# Reshaping a minibinder against a PemK/MazF family toxin

The target is a bacterial PemK/MazF family toxin from a type II toxin-antitoxin system.

Target sequence: MAEIRQGELYWCDLGEDDMRPVVVLQNDVVNASRLQTVIVAALTTKLGRSRAPGNVLLDLSEGDLPKQSVVNVSQIFTVHRDQLQTHIGQLSLIRVQQLLDGLWVLLEPRSLP

Starting binder sequence: SRARAERIEAQINAARFELLGLLRQLYDAREAAERRGDDPDDDPVVRDLEERIRRVKERSERLLRELAAQ

Folding the sequences together gives this model.
């Protein structure tokens, strides 16, 4: 397996005939370690999902994706490295930061009104 | 220069904190609209927050390009 890097896009086997693009979220220090699991976010071509706060609408052809997509930060998976199949492309550091900020808004401790 | 790069980095960090605040407000505004029985996609507060988020993201992208040119 080639070295996996943060922001890379892969076709991912999610089981039960569910093959979708995912983006690698974990940093490259972790990617270079012996850890065999990878934290990823799923992508969708349902572009209306871009209205959910924190999701990121990608530009046409961004990341060499075959269809315009949204990164869904609310669909996070831990997968084994072997579930990452065909490499598609890579998102920029700017996009990775947007995804991580979007994810943080969903996870951060908050005081209720 | 190093001083310019440090100033640009500070602006990027400030924009990221602004973005986080706007995203929190957007999440809350969408939930409030749903609780009222309104369509959050048509809510004027939601739409205003979305535009402000777009502008902050554009500013962050400009700042990152400026930093890369240093």
């Amino acid at each position: 397996m080639a070295e996996i890097r943060q922001g890379e896009l892969y076709w991912c086997d999610l089981g039960e005939d569910d093959m979708r693009p995912v983006v690698v979220l974990q940093n490259d220090v972790v990617n270079a370690s012996r850890l065999q699991t990878v934290i990823v976010a799923a992508l969708t071509t349902k572009l209306g999902r871009s209205r959910a706060p924190g999701n990121v609408l990608l530009d046409l052809s961004e990341g060499d994706l075959p269809k315009q997509s949204v990164v869904n930060v609310s669909q996070i998976f831990t997968v084994h490295r072997d579930q990452l199949q065909t490499h598609i492309g890579q998102l920029s550091l700017i996009r990775v930061q947007q995804l991580l900020d979007g994810l943080w808004v969903l996870l951060e401790p908050r005081s209720l009104p | 220069s190093r001083a310019r790069a440090e100033r640009i980095e500070a602006q990027i960090n400030a924009a990221r904190f602004e973005l986080l605040g706007l995203l929190r407000q957007l999440y809350d505004a969408r939930e409030a609209a749903e609780r009222r029985g309104d369509d959050p996609d048509d809510d004027p507060v939601v739409r205003d927050l979305e535009e402000r988020i777009r502008r902050v993201k554009e500013r962050s992208e400009r700042l990152l390009r400026e930093l890369a040119a240093q």

All structures and outcomes here come from a structural model, so they are plausible predictions that no experiment has checked.

## R16Y/R30Q/E50D

Predicted affinity falls steeply with R16Y/R30Q/E50D. In the parent sequence, the binder's Arg16 (helix 1) forms a salt bridge with the target's Asp101, while binder Arg30 (helix 1) and Glu50 (helix 2) flank target Arg51. The mutant cannot be placed reliably, perhaps because tyrosine lacks arginine's charge and aspartate lacks glutamate's reach.

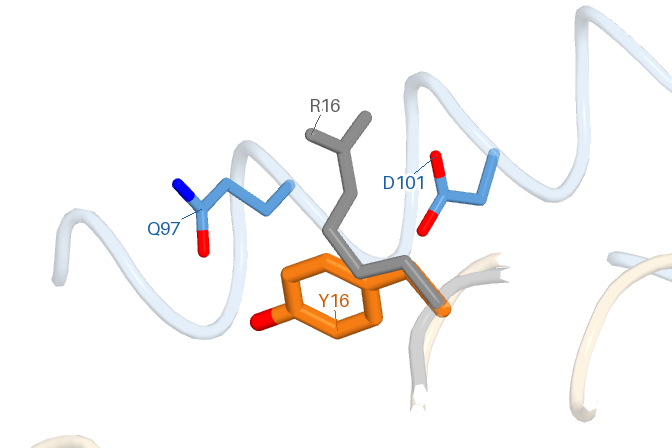
R16Y near Gln97 and Asp101, overlaid on the parent's pose, with the old side chain gray, the new orange and target residues blue. Only one of the repeated predictions is pictured each time, with dashes for its possible hydrogen bonds; the text counts only contacts that most of the models share.

## L20F/L23V

The calculation strongly disfavors L20F/L23V. These helix 1 leucines rest against the target, Leu20 on Asp101 and Trp104, and Leu23 on Val105. No dependable pose emerges. Phenylalanine may be too bulky, or valine too short and poorly suited to a helix.

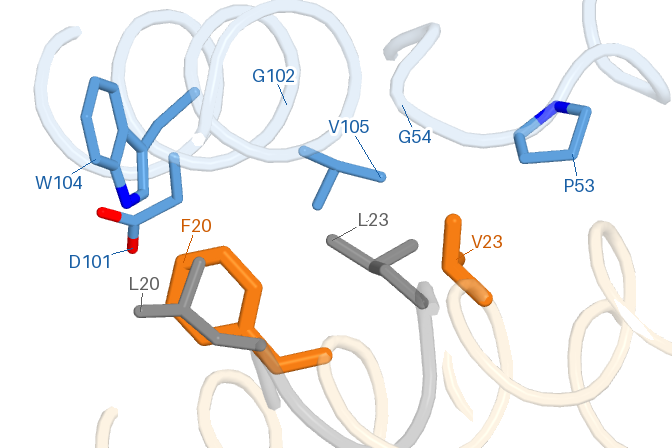
L20F and L23V near target Asp101, Trp104 and Val105.

## L20F/R24H/E61I

L20F/R24H/E61I is predicted to diminish binding greatly, leaving the pose uncertain. Phenylalanine at 20 is again a suspect, but the mutant also replaces Arg24 (helix 1), which pairs with target Glu108, and Glu61 (helix 2), which hydrogen-bonds to target Gln98.

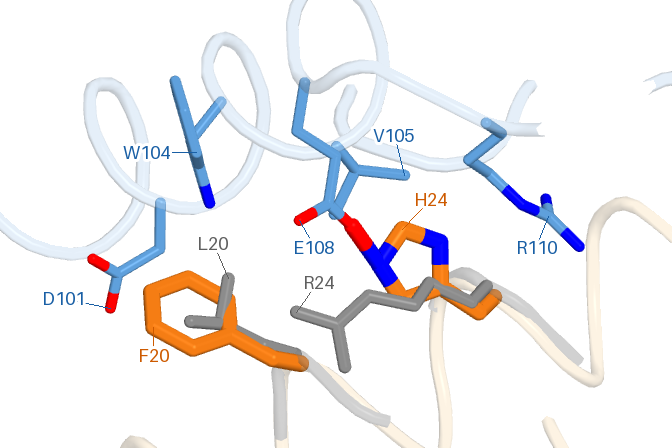
L20F and R24H near target Trp104, Val105 and Glu108.

## G21S/E61I/L64Y

Predicted affinity rises with G21S/E61I/L64Y, and this mutant becomes the parent sequence. On helix 2, Tyr64 covers target Leu93 as well as the Ile94 that leucine reached, and binder Ser60 now meets Ile94 too. Ile61 gives up the Gln98 hydrogen bond and only grazes the target, and binder Leu20 loses Trp104.

Ser21, like the glycine before it, makes no lasting contact, though it may steady helix 1. Broader hydrophobic coverage is a reasonable explanation, but no single swap can take the credit.

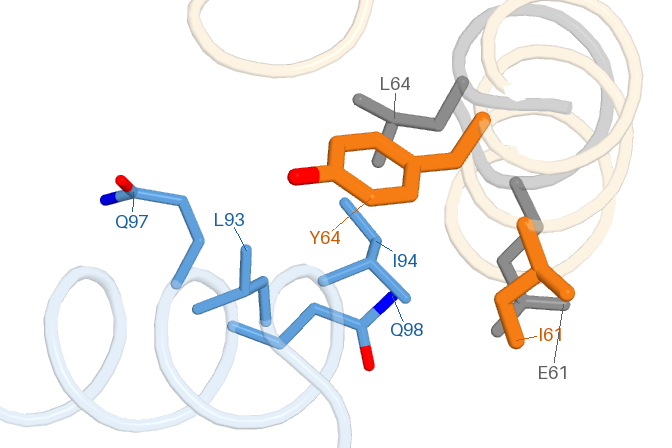
E61I and L64Y near target Leu93, Ile94 and Gln98.

## D28W/K57Y

D28W/K57Y is predicted to be deleterious. Trp28 (helix 1) abandons aspartate's salt bridge with target Arg110 and finds no replacement. Tyr57 (helix 2) lies against target Gln98, as lysine did, and adds a backbone hydrogen bond. Binder Ile61 gains target Arg95, but binder Tyr27 loses Leu106. Either large ring could be responsible.

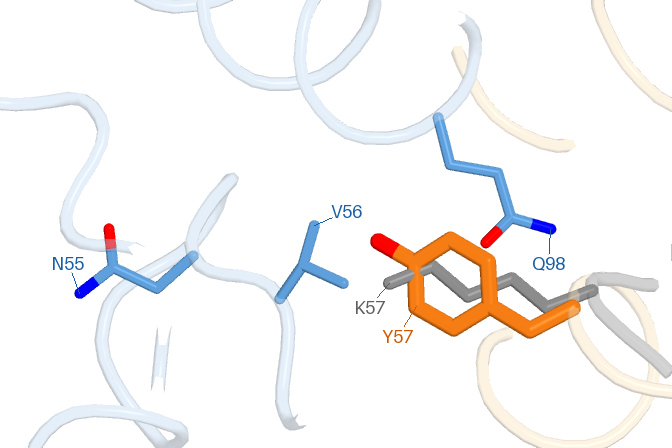
K57Y near target Asn55, Val56 and Gln98.

## R30Y/E50P

With R30Y/E50P, predicted affinity plunges and the model finds no convincing pose. In the parent sequence, Arg30 touches target Pro53 and Glu50 pairs with target Arg51. Proline removes that charge and probably distorts helix 2, since its backbone nitrogen cannot donate a helical hydrogen bond.

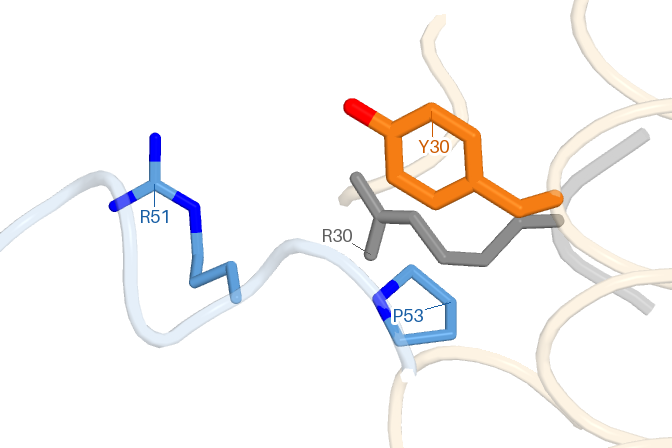
R30Y near target Arg51 and Pro53.

## L26H/S60Q

L26H/S60Q is predicted to boost binding, and both swaps join the parent sequence. His26 (helix 1) keeps leucine's contact with target Pro53. Gln60 (helix 2) stays on target Ile94, while its longer side chain also hydrogen-bonds to Gln98, and binder Ile61 settles against Arg95. The new bond is an appealing explanation, although histidine may contribute.

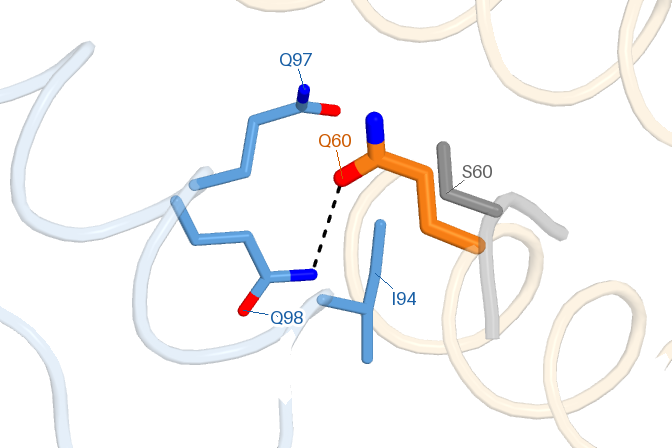
S60Q near target Ile94, Gln97 and Gln98.

## R16D

R16D alone is strongly disfavored by the calculation. Arg16 lies along target Gln97 and forms a salt bridge with Asp101. Aspartate would bring a short, negative side chain toward another negative charge, which likely explains why the mutant has no trustworthy pose.

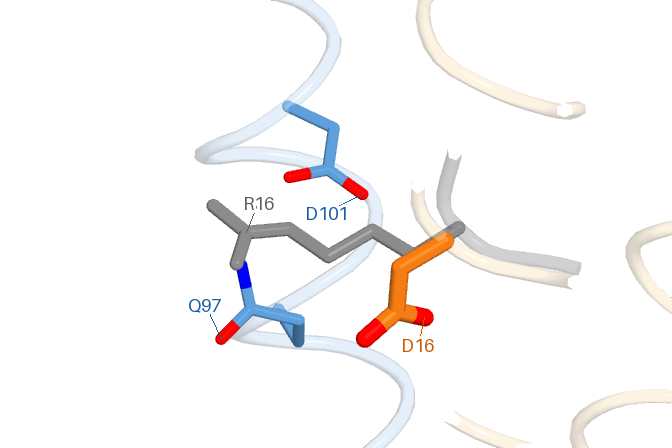
R16D near target Gln97 and Asp101.

## D41E/E50T/Y64M

Predicted affinity falls for D41E/E50T/Y64M. In the binder's loop, Glu41 keeps the salt bridge to target Arg51 but loses aspartate's backbone hydrogen bond. Thr50 lets go of Arg51, and Met64 holds target Ile94 without reaching Leu93. These losses apparently outweigh any relief from binder Arg30 and Arg47 no longer crowding the like-charged Arg51.

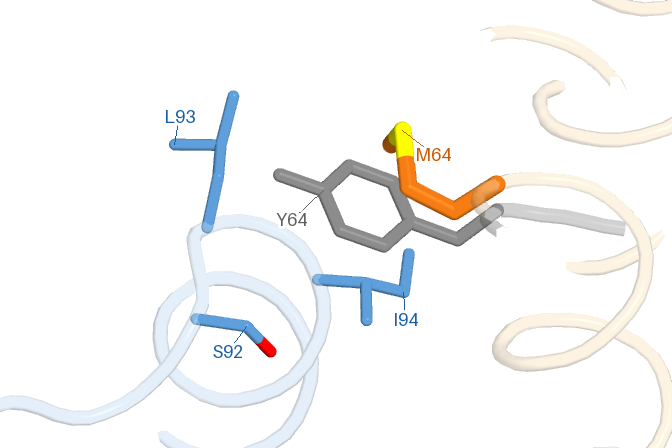
Y64M near target Ser92, Leu93 and Ile94.

## D28A

D28A is predicted to be neutral, and the parent sequence stays as it is. Alanine drops the salt bridge to target Arg110, so that pairing seems to be worth little, perhaps because water competes for both charges. Its loss is therefore unlikely to explain the D28W/K57Y result by itself.

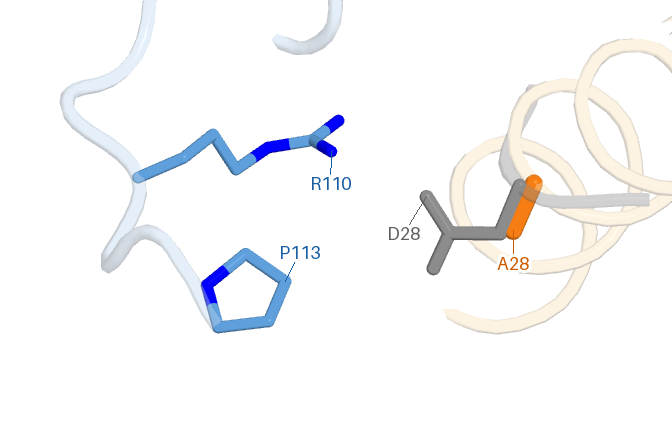
D28A near target Arg110 and Pro113.

## R24W

The R24W swap is predicted to diminish binding. Tryptophan keeps arginine's contacts with target Val105 and Glu108 and even adds Arg110, but it cannot form the Glu108 salt bridge. Here the charge appears to matter more than the extra surface covered.

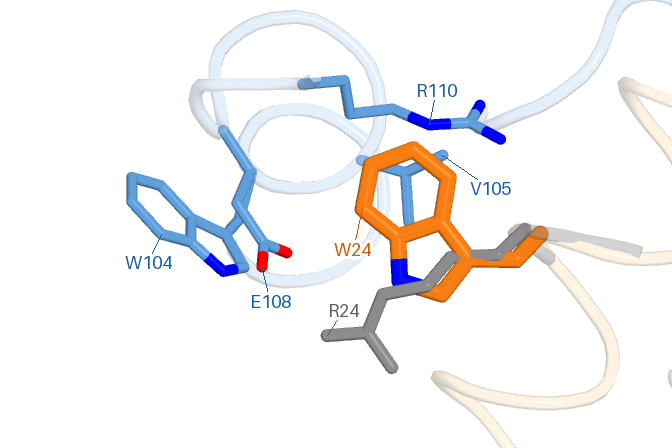
R24W near target Val105, Glu108 and Arg110.

## E50M/I61Q/Y64W

Predicted affinity is about level for E50M/I61Q/Y64W, which is not carried forward. Met50 touches target Arg51 without a salt bridge, and binder Asp41 loses its backbone hydrogen bond there, while binder Arg30 and Arg47 no longer sit close to that positive charge. Gln61 adds a hydrogen bond to target Arg95, and Trp64 spans Leu93 and Ile94 as tyrosine does. Gains and losses may cancel.

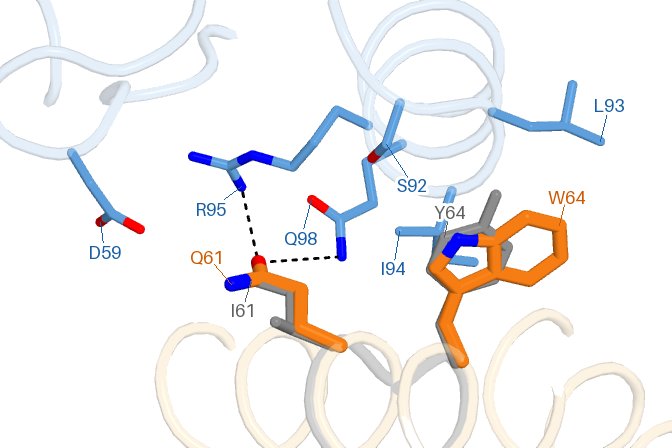
I61Q and Y64W near target Leu93, Ile94 and Arg95.

## R16A/Y27S/D41P

R16A/Y27S/D41P is predicted to be highly deleterious. Ala16 no longer reaches target Gln97 or Asp101. Pro41 retains the backbone hydrogen bond to target Arg51 but not the salt bridge, and Ser27 (helix 1) still touches Pro53, though without a ring. Losing charge pairs at separate sites plausibly accounts for much of the drop.

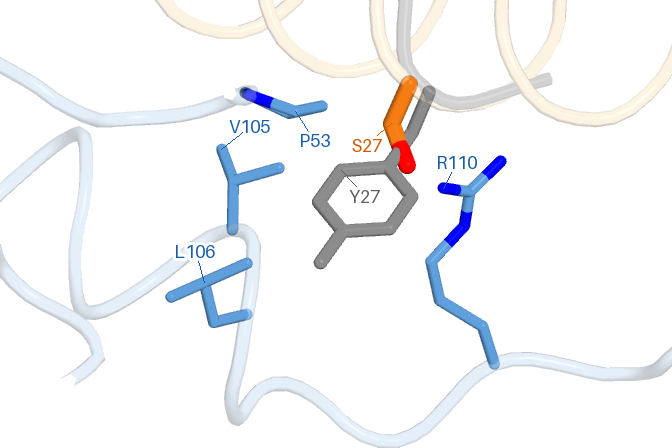
Y27S near target Pro53, Val105 and Leu106.

## K57M

The calculation favors K57M, which enters the parent sequence. Methionine gives up lysine's hydrogen bond to the backbone of target Asn55 but keeps the packing and backbone hydrogen bond at Gln98. Elsewhere, binder Leu23 gains Asp101 and binder Arg30 gains Arg51. A flexible, uncharged chain may be easier to bury here than lysine and easier to fit than tyrosine.

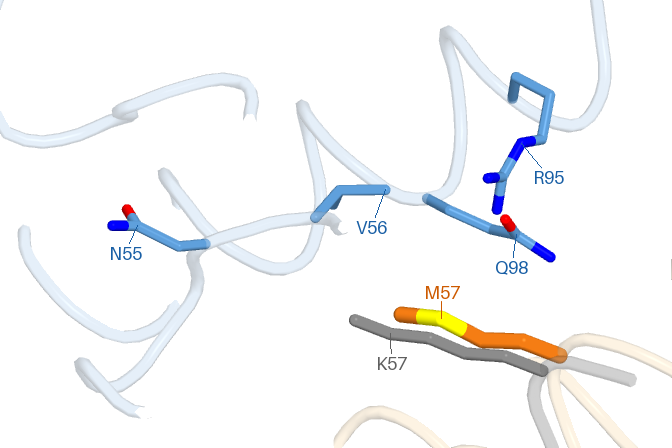
K57M near target Asn55, Val56 and Gln98.

## Q60S/I61N

Q60S/I61N brings a large fall in predicted affinity. Ser60 still meets target Ile94 but loses the Gln98 hydrogen bond, and Asn61 only brushes the Arg95 that isoleucine leans on. Together, these small polar residues seem to loosen helix 2's hold on the target.

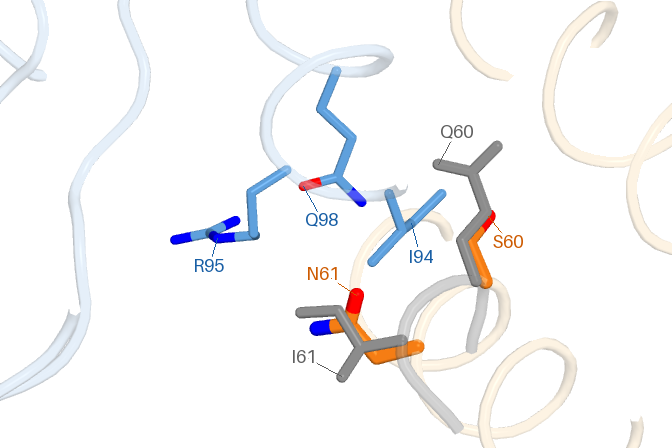
Q60S and I61N near target Ile94, Arg95 and Gln98.

## L20H/R30Y

L20H/R30Y is disfavored by the calculation. His20 trades packing on target Asp101 for a hydrogen bond to Glu108, while binder Arg24 leaves Val105 and approaches the like-charged Arg110. Tyr30 keeps target Pro53 but loses arginine's packing on Arg51 and its hydrogen bond to that residue's backbone. Despite the matching charges, arginine may be useful at 30.

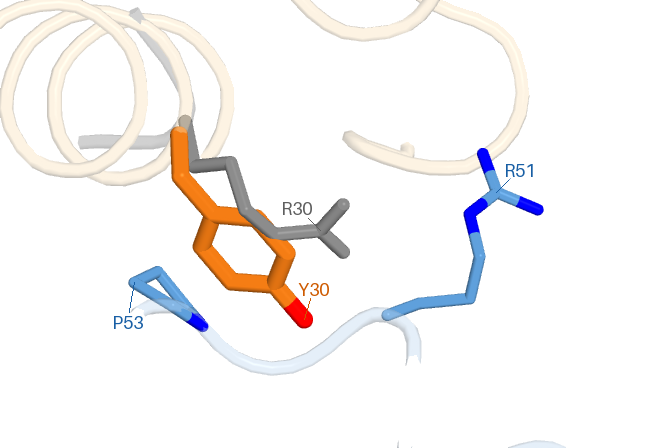
R30Y near target Arg51 and Pro53.

## R24E/E50K/Y64V

R24E/E50K/Y64V is predicted to diminish binding sharply, with no credible pose. The charge reversals would turn the salt bridges to target Glu108 and Arg51 into repulsions, and valine is probably too small to span Leu93 and Ile94.

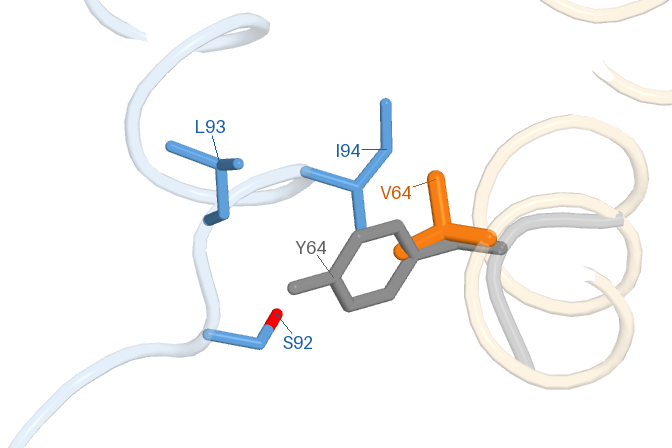
Y64V near target Ser92, Leu93 and Ile94, overlaid on the parent's pose.

## What the target wants from a binder

The best design carries G21S/L26H/K57M/S60Q/E61I/L64Y. The calculation favors it by a wide margin over the starting binder and models its interface confidently.

Final binder sequence: SRARAERIEAQINAARFELLSLLRQHYDAREAAERRGDDPDDDPVVRDLEERIRRVMERQIRLYRELAAQ

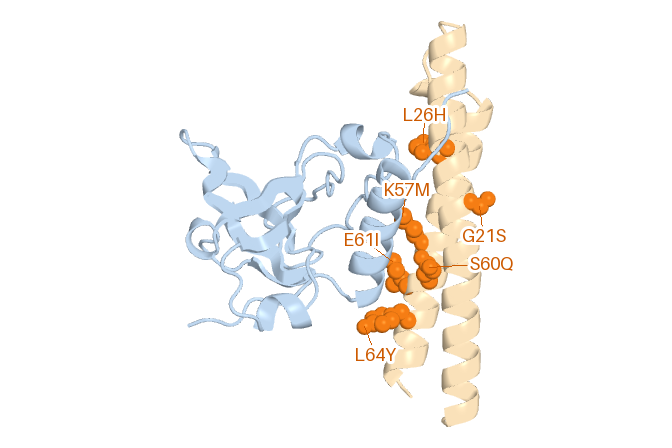
The final complex, with the target pale blue, the binder pale orange and side chains that differ from the start as orange spheres.

On helix 1, the predictions favor arginines at 16 and 24, facing target Asp101 and Glu108; single swaps support both. Grouped swaps suggest keeping leucines at 20 and 23, near Asp101 and Val105, and Tyr27 and Arg30 against Pro53, where either leucine or histidine fits at 26. Asp28 appears dispensable. Target Arg51 is well served by binder Asp41 and Glu50, although methionine at 50 is tolerated in one combination.

On helix 2, the predictions favor methionine at 57 and glutamine at 60 against target Gln98, isoleucine or perhaps glutamine at 61 against Arg95, and a large aromatic at 64 over Leu93 and Ile94. They argue against reversing paired charges, placing proline in a helix, shrinking the side chains at 60, 61 and 64, and putting rings at 20 or 24, though most of those warnings rest on swaps made together.